Engineer: The target is NYN domain-containing protein, from a candidate division WOR-3 bacterium. The binder is a nanobody, and both chains are numbered sequentially.

Target sequence: MYLIDGYNLLYQFEKDLKKEEINEKRERLISLLKDYCEKRKKKGWIFFDVKSIPLALLPQKIQKSEYLKISYTKDADLAIINLLENTKDITKYTVISSDRKICDYAQRRGFKVLNSQKFKNLLIDFLKGISKIE

Starting nanobody, the first baseline: QVQLVESGGGLVQAGGTLKLSCAASGSFFSINLIAWYRQAPGKQRELVASIFLNLVIEYADSVKGRFTISKDNAENTLYLRMNSLKPEDTAVYYCKAFLRKNGKYVNYWGQGTQVTVSS

Predicted starting complex, target first:
């Protein structure tokens, strides 16, 4: 299962993301991830920090489809670290982040880590691949 | 449905500038990829420039630093500004939109606009 640092990945696509654009771009990333995880037959769990979401636009805390679970939490980093702490099976999760704290913790515990820029490139390659099929 | 109409092609001397436009009917906000392609006589159609997820811009190596892709969401228009044009840039230029519709990925193509660069 992928454990995905949501905003860390989202900011790989746009470094100066305006507040009014966040909700649209987040939902597009979620839609792409649903299709990617389904095609790869590998489940994902993405975490977003609610501190960057206006209260009136706050979605339900947990959303899920067959291949992707979405969580909105007070501290996405802590949520991911707690999941890694609660298992001895280092094959259970692959961590998707470029946050040094998360990556260093996961690697010291023996979990597989894939940085967000590399994972962004995999998503772009996936989108390019399907765009050539009519 | 999305319809794409290219304009702004024509004859230009080498070193010149052109600006292509692609007018879209329908919403760009649902588009996963919008791009310019070109096809020279006797060659395969090739990617020139693209915008992924309204965020990530990519260029073919042959046009980097000379061409600029942009969009105007208010006008539903994609642009390609072409500077320092070369005879090798002579081609029919196509606009493409790639989007998810009804759970299916669909490509929409424009009719093309001719660009001719003379030496």
């Amino acid at each position: 299962m992928y454990l995905i640092d949501g905003y860390n990945l989202l900011y790989q696509f746009e470094k100066d993301l305006k507040k009014e654009e966040i909700n649209e771009k987040r939902e597009r990333l979620i839609s792409l991830l649903k299709d990617y995880c389904e095609k790869r037959k590998k489940k994902g769990w993405i975490f977003f920090d609610v501190k960057s979401i206006p209260l009136a636009l706050l979605p339900q805390k947990i959303q899920k489809s067959e291949y992707l679970k979405i969580s909105y939490t007070k501290d996405a980093d802590l949520a991911i670290i707690n999941l890694l702490e609660n298992t001895k099976d280092i094959t259970k999760y692959t961590v998707i982040s470029s946050d040094r704290k998360i990556c260093d913790y996961a690697q010291r515990r023996g979990f597989k880590v894939l940085n967000s820029q590399k994972f962004k490139n995999l998503l772009i390659d996936f989108l390019k691949g399907i765009s050539k099929i009519e | 449905q999305v319809q794409l109409v290219e304009s702004g092609g024509g004859l230009v001397q080498a070193g010149g500038t052109l600006k292509l436009s692609c007018a879209a009917s329908g919403s760009f906000f649902s588009i996963n990829l919008i791009a310019w392609y070109r096809q020279a006589p006797g060659k395969q159609r090739e990617l020139v420039a693209s915008i992924f997820l309204n965020l990530v811009i990519e260029y073919a190596d042959s046009v980097k630093g000379r061409f600029t892709i942009s969009k105007d969401n208010a006008e539903n228009t994609l642009y390609l500004r072409m500077n320092s044009l070369k005879p090798e840039d002579t081609a029919v230029y196509y606009c493409k939109a790639f989007l998810r519709k009804n759970g299916k990925y669909v490509n929409y193509w424009g009719q093309g606009t001719q660009v001719t660069v003379s030496s």

All structures and binding effects discussed here, however plausible, are computed and not measured. The first variant carries Phe98 to Tyr, in CDR3. In the baseline, the binder's Phe98 packs against the target's Ile130 and Ser131. Is the predicted interaction with the target likely to be reinforced by this substitution?

Analyst: No, it is likely undermined; the variant is predicted to bind worse, so the baseline stays. The prediction doesn't settle on a trustworthy pose for Tyr98, so its new contacts can't be read. A likely reason is that the substitution adds a polar hydroxyl to a side chain resting against apolar Ile130.

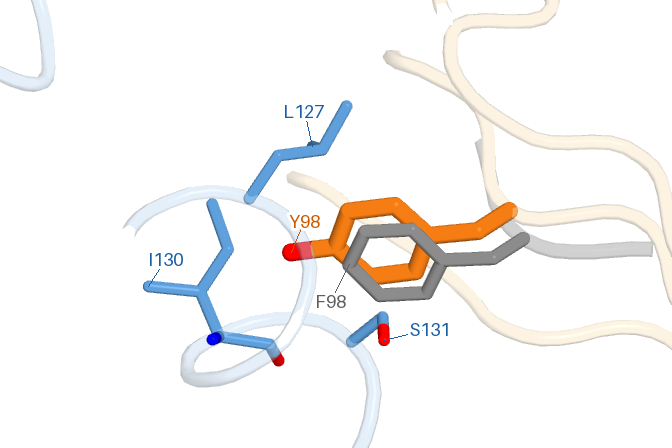
Phe98 to Tyr on the binder, old side chain gray and new one orange, with the target's Leu127, Ile130 and Ser131 in blue. Throughout, dashed lines are the polar contacts of just the one model drawn; the discussion ignores those that don't recur across predictions.

Engineer: Next is Ser30 to Pro, in CDR1. The binder's Ser30 sits at the edge of the interface, only just within reach of the target's Arg28. Does the substitution strengthen predicted binding?

Analyst: No, predicted binding stays about the same, and the baseline is kept. Pro30 does pack against the target's Arg28, where the serine made little contact. That extra touch is probably worth little, perhaps because proline's small apolar ring has no charge to offer an arginine.

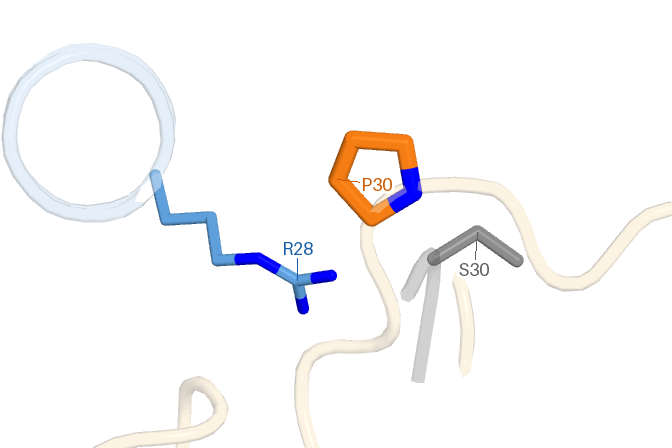
Ser30 to Pro on the binder, with the target's Arg28.

Engineer: Back to CDR3, with Phe98 to Met. The phenylalanine still packs against the target's Ile130 and Ser131. Is predicted binding better after this substitution, or not?

Analyst: Not better; it is predicted to be unchanged, so Phe98 remains in the baseline. Met98 keeps both of those contacts and adds the target's Leu127. Methionine is also large and apolar, which probably explains why it can stand in for phenylalanine here.

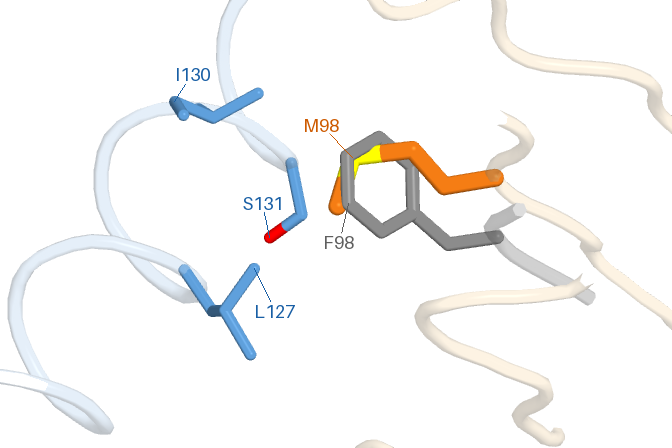
Phe98 to Met on the binder, with the target's Leu127, Ile130 and Ser131.

Engineer: Now CDR2, with Leu55 to Met. The binder's Leu55 packs against the target's Phe13, Glu14 and Lys25. What's the predicted binding outcome?

Analyst: An improvement, and the variant becomes the new baseline. Met55 holds all three contacts and also reaches the target's Leu10, while the neighboring Val56 gives up its packing on Ile124. The likely reason is that methionine, longer than leucine and still apolar, covers more of this patch.

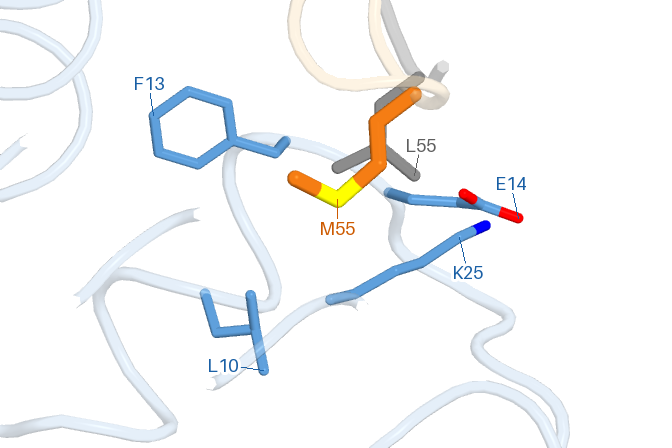
Leu55 to Met on the binder, with the target's Leu10, Phe13, Glu14 and Lys25.

Engineer: With Met55 in place, take Phe52 to Asp, also in CDR2. Phe52 packs against the target's Ile124, Leu127 and Lys128. Frankly, is this substitution bad news for predicted binding?

Analyst: Yes, predicted binding suffers, and the baseline stands. No reliable placement emerges for Asp52, so there are no new contacts to report. Aspartate could in principle attract Lys128, but it is small and charged, a poor replacement for an aromatic ring against Ile124 and Leu127. That is the probable cause.

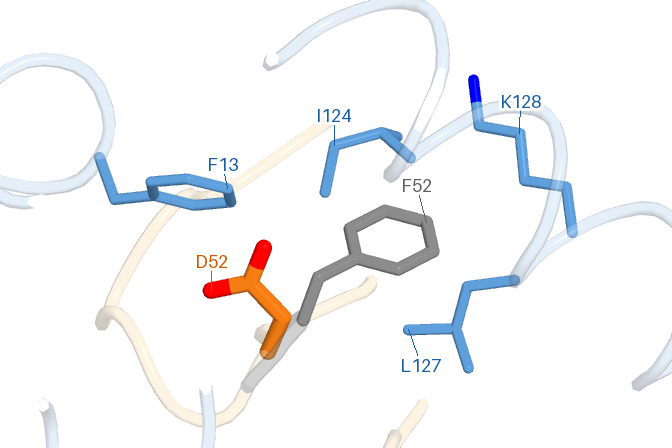
Phe52 to Asp on the binder, the variant laid onto the earlier design's pose, with the target's Phe13, Ile124, Leu127 and Lys128.

Engineer: And Phe52 to Asn, which removes the phenylalanine from the same three target residues but brings no charge? Is the predicted interaction likely to be reinforced?

Analyst: No, it is likely undermined; this variant is also predicted to be worse than the baseline, which is unchanged. Again the pose is too uncertain to read contacts from. Since neutral asparagine fares worse too, negative charge is probably not the whole problem: the site seems to need a large apolar side chain.

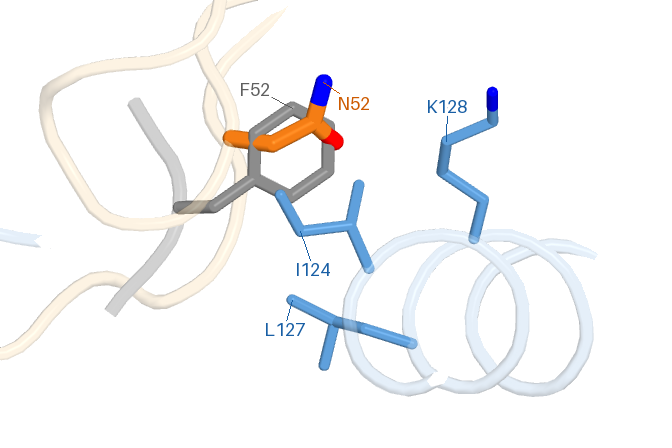
Phe52 to Asn on the binder, with the target's Ile124, Leu127 and Lys128.

Engineer: The next variant has two substitutions, Asn54 to Val in CDR2 and Phe98 to Glu in CDR3. The binder's Asn54 makes only slight contact with the target's Glu14, Lys25 and Arg28, while Phe98 now packs against Leu127, Ile130 and Ser131. Do they strengthen predicted binding?

Analyst: No, predicted binding gets much weaker, and the baseline remains. Neither new side chain has a dependable position in the prediction. The pair can't be separated here, but a charged glutamate facing Leu127 and Ile130 is a plausible contributor.

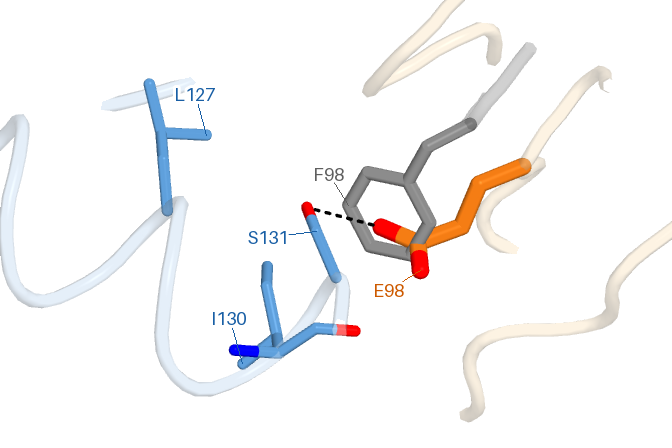
Phe98 to Glu on the binder, with the target's Leu127, Ile130 and Ser131.

Engineer: In CDR1, consider Phe28 to Ile. The binder's Phe28 touches the target through its backbone, which hydrogen-bonds to the target's Arg28. Is predicted binding better, or not?

Analyst: Not better; the prediction is no real change, and Phe28 stays. Ile28 has no lasting contact with the target, so even the backbone hydrogen bond is gone. That bond probably contributes little, given that losing it leaves the prediction level.

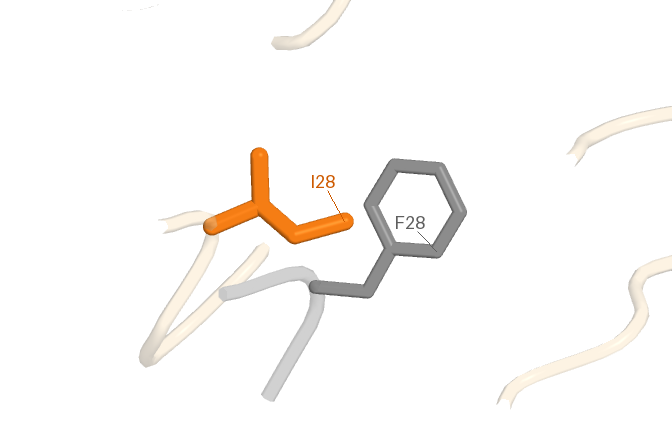
Phe28 to Ile on the binder, with no target residue close enough to be drawn.

Engineer: One position along is Phe29 to Ser. The binder's Phe29 packs against the target's Glu24, and its backbone hydrogen-bonds to Arg28. What's the predicted binding outcome?

Analyst: An improvement, so Ser29 joins Met55 in the baseline. Yet Ser29 keeps no steady contact with the target. The listed contacts don't explain the gain; at most, they suggest that the phenylalanine's contacts there are dispensable.

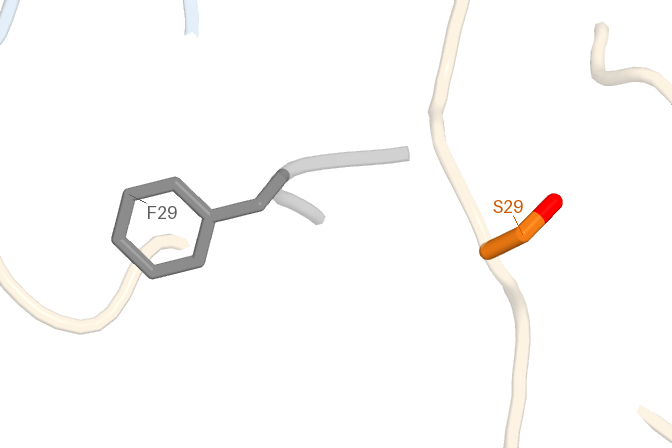
Phe29 to Ser on the binder, the old binder laid onto the new pose, with no target residue close enough to be drawn.

Engineer: Another double variant: Met55 back to Leu, and Arg100 to Lys in CDR3. Met55 packs against the target's Leu10, Phe13, Glu14 and Lys25, while Arg100 forms a salt bridge with the target's Asp35. Frankly, is this pair bad news for predicted binding?

Analyst: Yes, predicted binding suffers, and the baseline holds. Leu55 keeps Phe13 and Glu14 but loses Leu10 and Lys25. Lys100 retains the salt bridge and adds a hydrogen bond to the target's Ser31. Elsewhere, Val56 gains Ile124 and Phe98 loses Leu127. The reduced reach at 55 may matter, but this variant alone can't assign the blame.

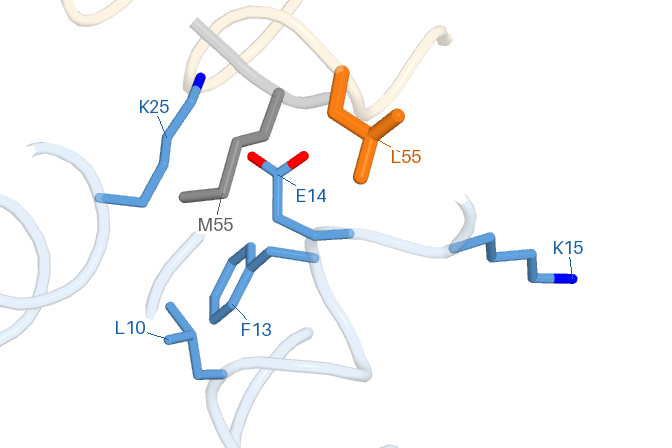
Met55 to Leu on the binder, with the target's Leu10, Phe13, Glu14, Lys15 and Lys25.

Engineer: Then take Met55 to Leu by itself, with Arg100 left alone. The methionine's four target contacts are the same as before. Is the predicted interaction likely to be reinforced?

Analyst: No, it is likely undermined, and Met55 stays in the baseline. Leu55 packs against Phe13 and Lys25 but misses Leu10 and Glu14, while Val56 picks up Ile124. So this substitution is enough to cause a predicted loss, probably because the shorter side chain covers less. The effect of Lys100 remains unknown.

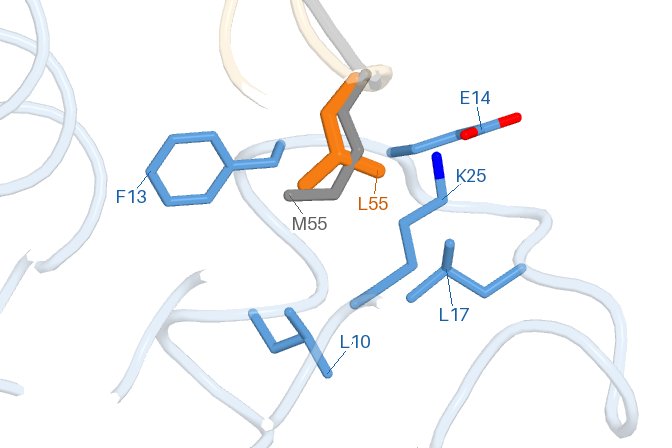
Met55 to Leu on the binder, with the target's Leu10, Phe13, Glu14, Leu17 and Lys25.

Engineer: In CDR3, consider Tyr105 to Arg. The binder's Tyr105 hydrogen-bonds to the target's Asp35 and packs against both Asp35 and Ile130. Does the substitution strengthen predicted binding?

Analyst: No, predicted binding gets weaker, and the baseline stays. Arg105 still packs against Ile130 but shows no contact with Asp35, despite their opposite charges. One possible reason is that a charged side chain is poorly suited to lying against apolar Ile130.

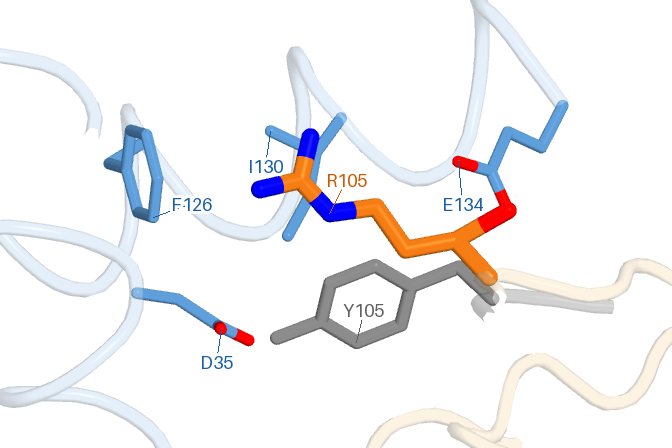
Tyr105 to Arg on the binder, with the target's Asp35, Phe126, Ile130 and Glu134.

Engineer: The next variant pairs Ser30 to Pro with Tyr105 to Asn. Ser30 has only marginal contact with the target's Arg28, and Tyr105 has the Asp35 and Ile130 contacts just described. Is predicted binding better, or not?

Analyst: Better, yes, by prediction, and both substitutions enter the baseline. Pro30 packs against Arg28 and hydrogen-bonds to it through its backbone. Asn105 loses Asp35 and only grazes Ile130. Nearby, the binder's Ile31 packs against the target's Ser31 and Leu32 but loses its backbone hydrogen bond to Arg28, and Val56 regains Ile124. The contacts don't show which substitution deserves the credit.

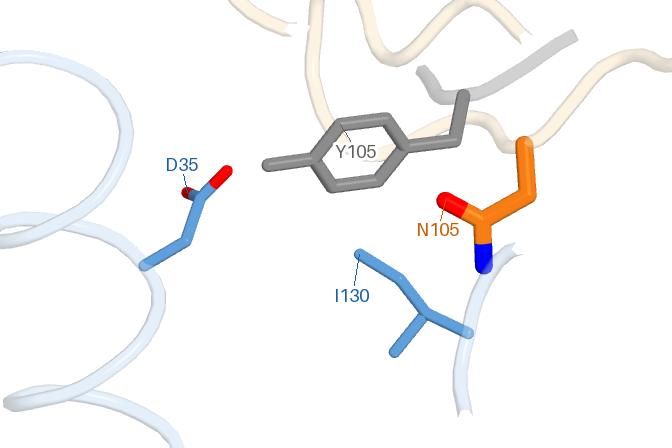
Tyr105 to Asn on the binder, with the target's Asp35 and Ile130.

Engineer: Building on that, take Leu33 to Ile in CDR1. The binder's Leu33 packs against the target's Ile133. What's the predicted binding outcome?

Analyst: An improvement, and Ile33 is carried forward. It packs against the target's Leu127 instead of Ile133. Ile31 recovers its backbone hydrogen bond to Arg28, while Pro30 loses its contacts there, Ile31 leaves Ser31, and the binder's Lys71 comes near Arg28, a like charge. Both side chains are apolar and similar in size, so the contacts offer no clear reason for the gain.

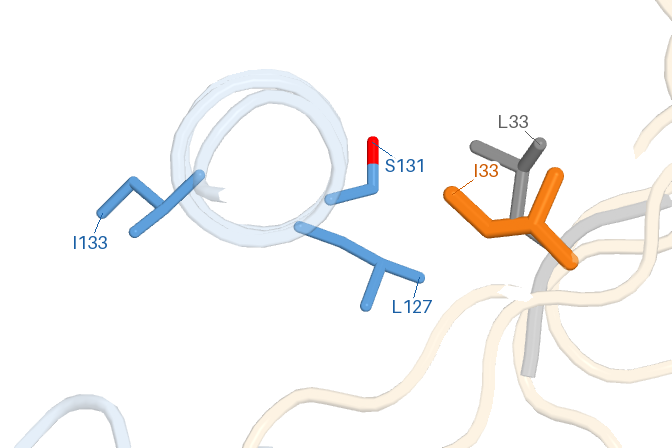
Leu33 to Ile on the binder, with the target's Leu127, Ser131 and Ile133.

Engineer: Next door is Asn32 to Arg, also in CDR1. The binder's Asn32 lies near the target's Arg28 and Leu127 with little real contact. Frankly, is this bad news for predicted binding?

Analyst: No, good news: predicted binding rises, and Arg32 is kept. It forms a salt bridge with the target's Asp35, hydrogen-bonds to both the side chain and the backbone of Ser31, and packs against Leu127. The likely reason is its positive charge, which suits Asp35.

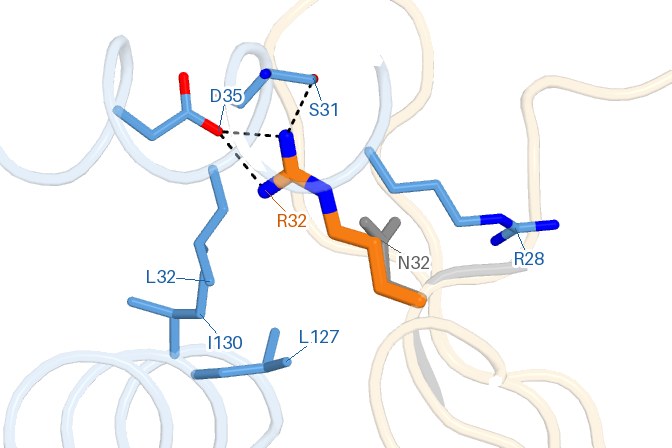
Asn32 to Arg on the binder, with the target's Arg28, Ser31, Leu32, Asp35, Leu127 and Ile130.

Engineer: Where does that leave the design?

Analyst: This last variant is the overall best, predicted to bind far better than the start. It carries Ser29, Pro30, Arg32, Ile33, Met55 and Asn105.

Final nanobody: QVQLVESGGGLVQAGGTLKLSCAASGSFSPIRIIAWYRQAPGKQRELVASIFLNMVIEYADSVKGRFTISKDNAENTLYLRMNSLKPEDTAVYYCKAFLRKNGKNVNYWGQGTQVTVSS

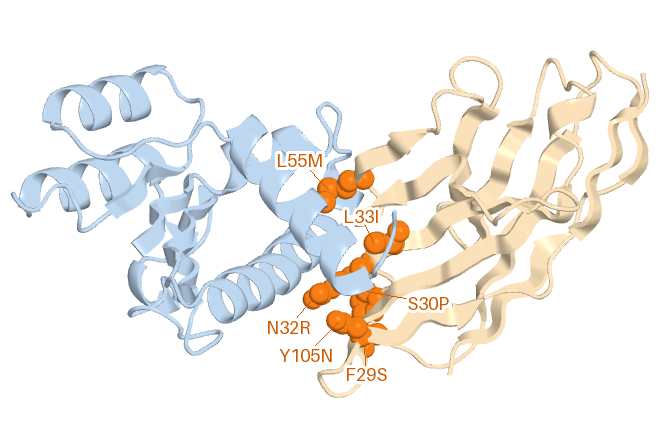
The whole final complex, target pale blue and binder pale orange, with the side chains that differ from the start as orange spheres.

Engineer: So what does this target want from a binder?

Analyst: The predictions favor large apolar side chains over the target's greasy patches. Position 52 should stay phenylalanine rather than become Asp or Asn. Position 98 accepts Phe or Met, but Tyr is predicted to be worse, and Glu appears only in a much weaker double variant. At 55, Met is favored over Leu, with contacts reaching Leu10. At 33, Ile is favored over Leu, for reasons the contacts leave open.

Near the target's Asp35, positive charge looks useful, but placement matters: Arg32 is favored, while Arg105 is not. Arg100 also forms a salt bridge with Asp35 in the final model, though its replacement was never tested alone. Asn105 came in together with Pro30, so its own value is uncertain. Glu58 pairs with the target's Lys128, and Asn107 hydrogen-bonds to the backbone of Ser131; both are modelled contacts that no variant tests.

In CDR1, Ser29 is favored over Phe without a clear explanation, and position 28 tolerates Ile. The main things to avoid are small polar or charged side chains at 52, added polarity at 98, and arginine at 105.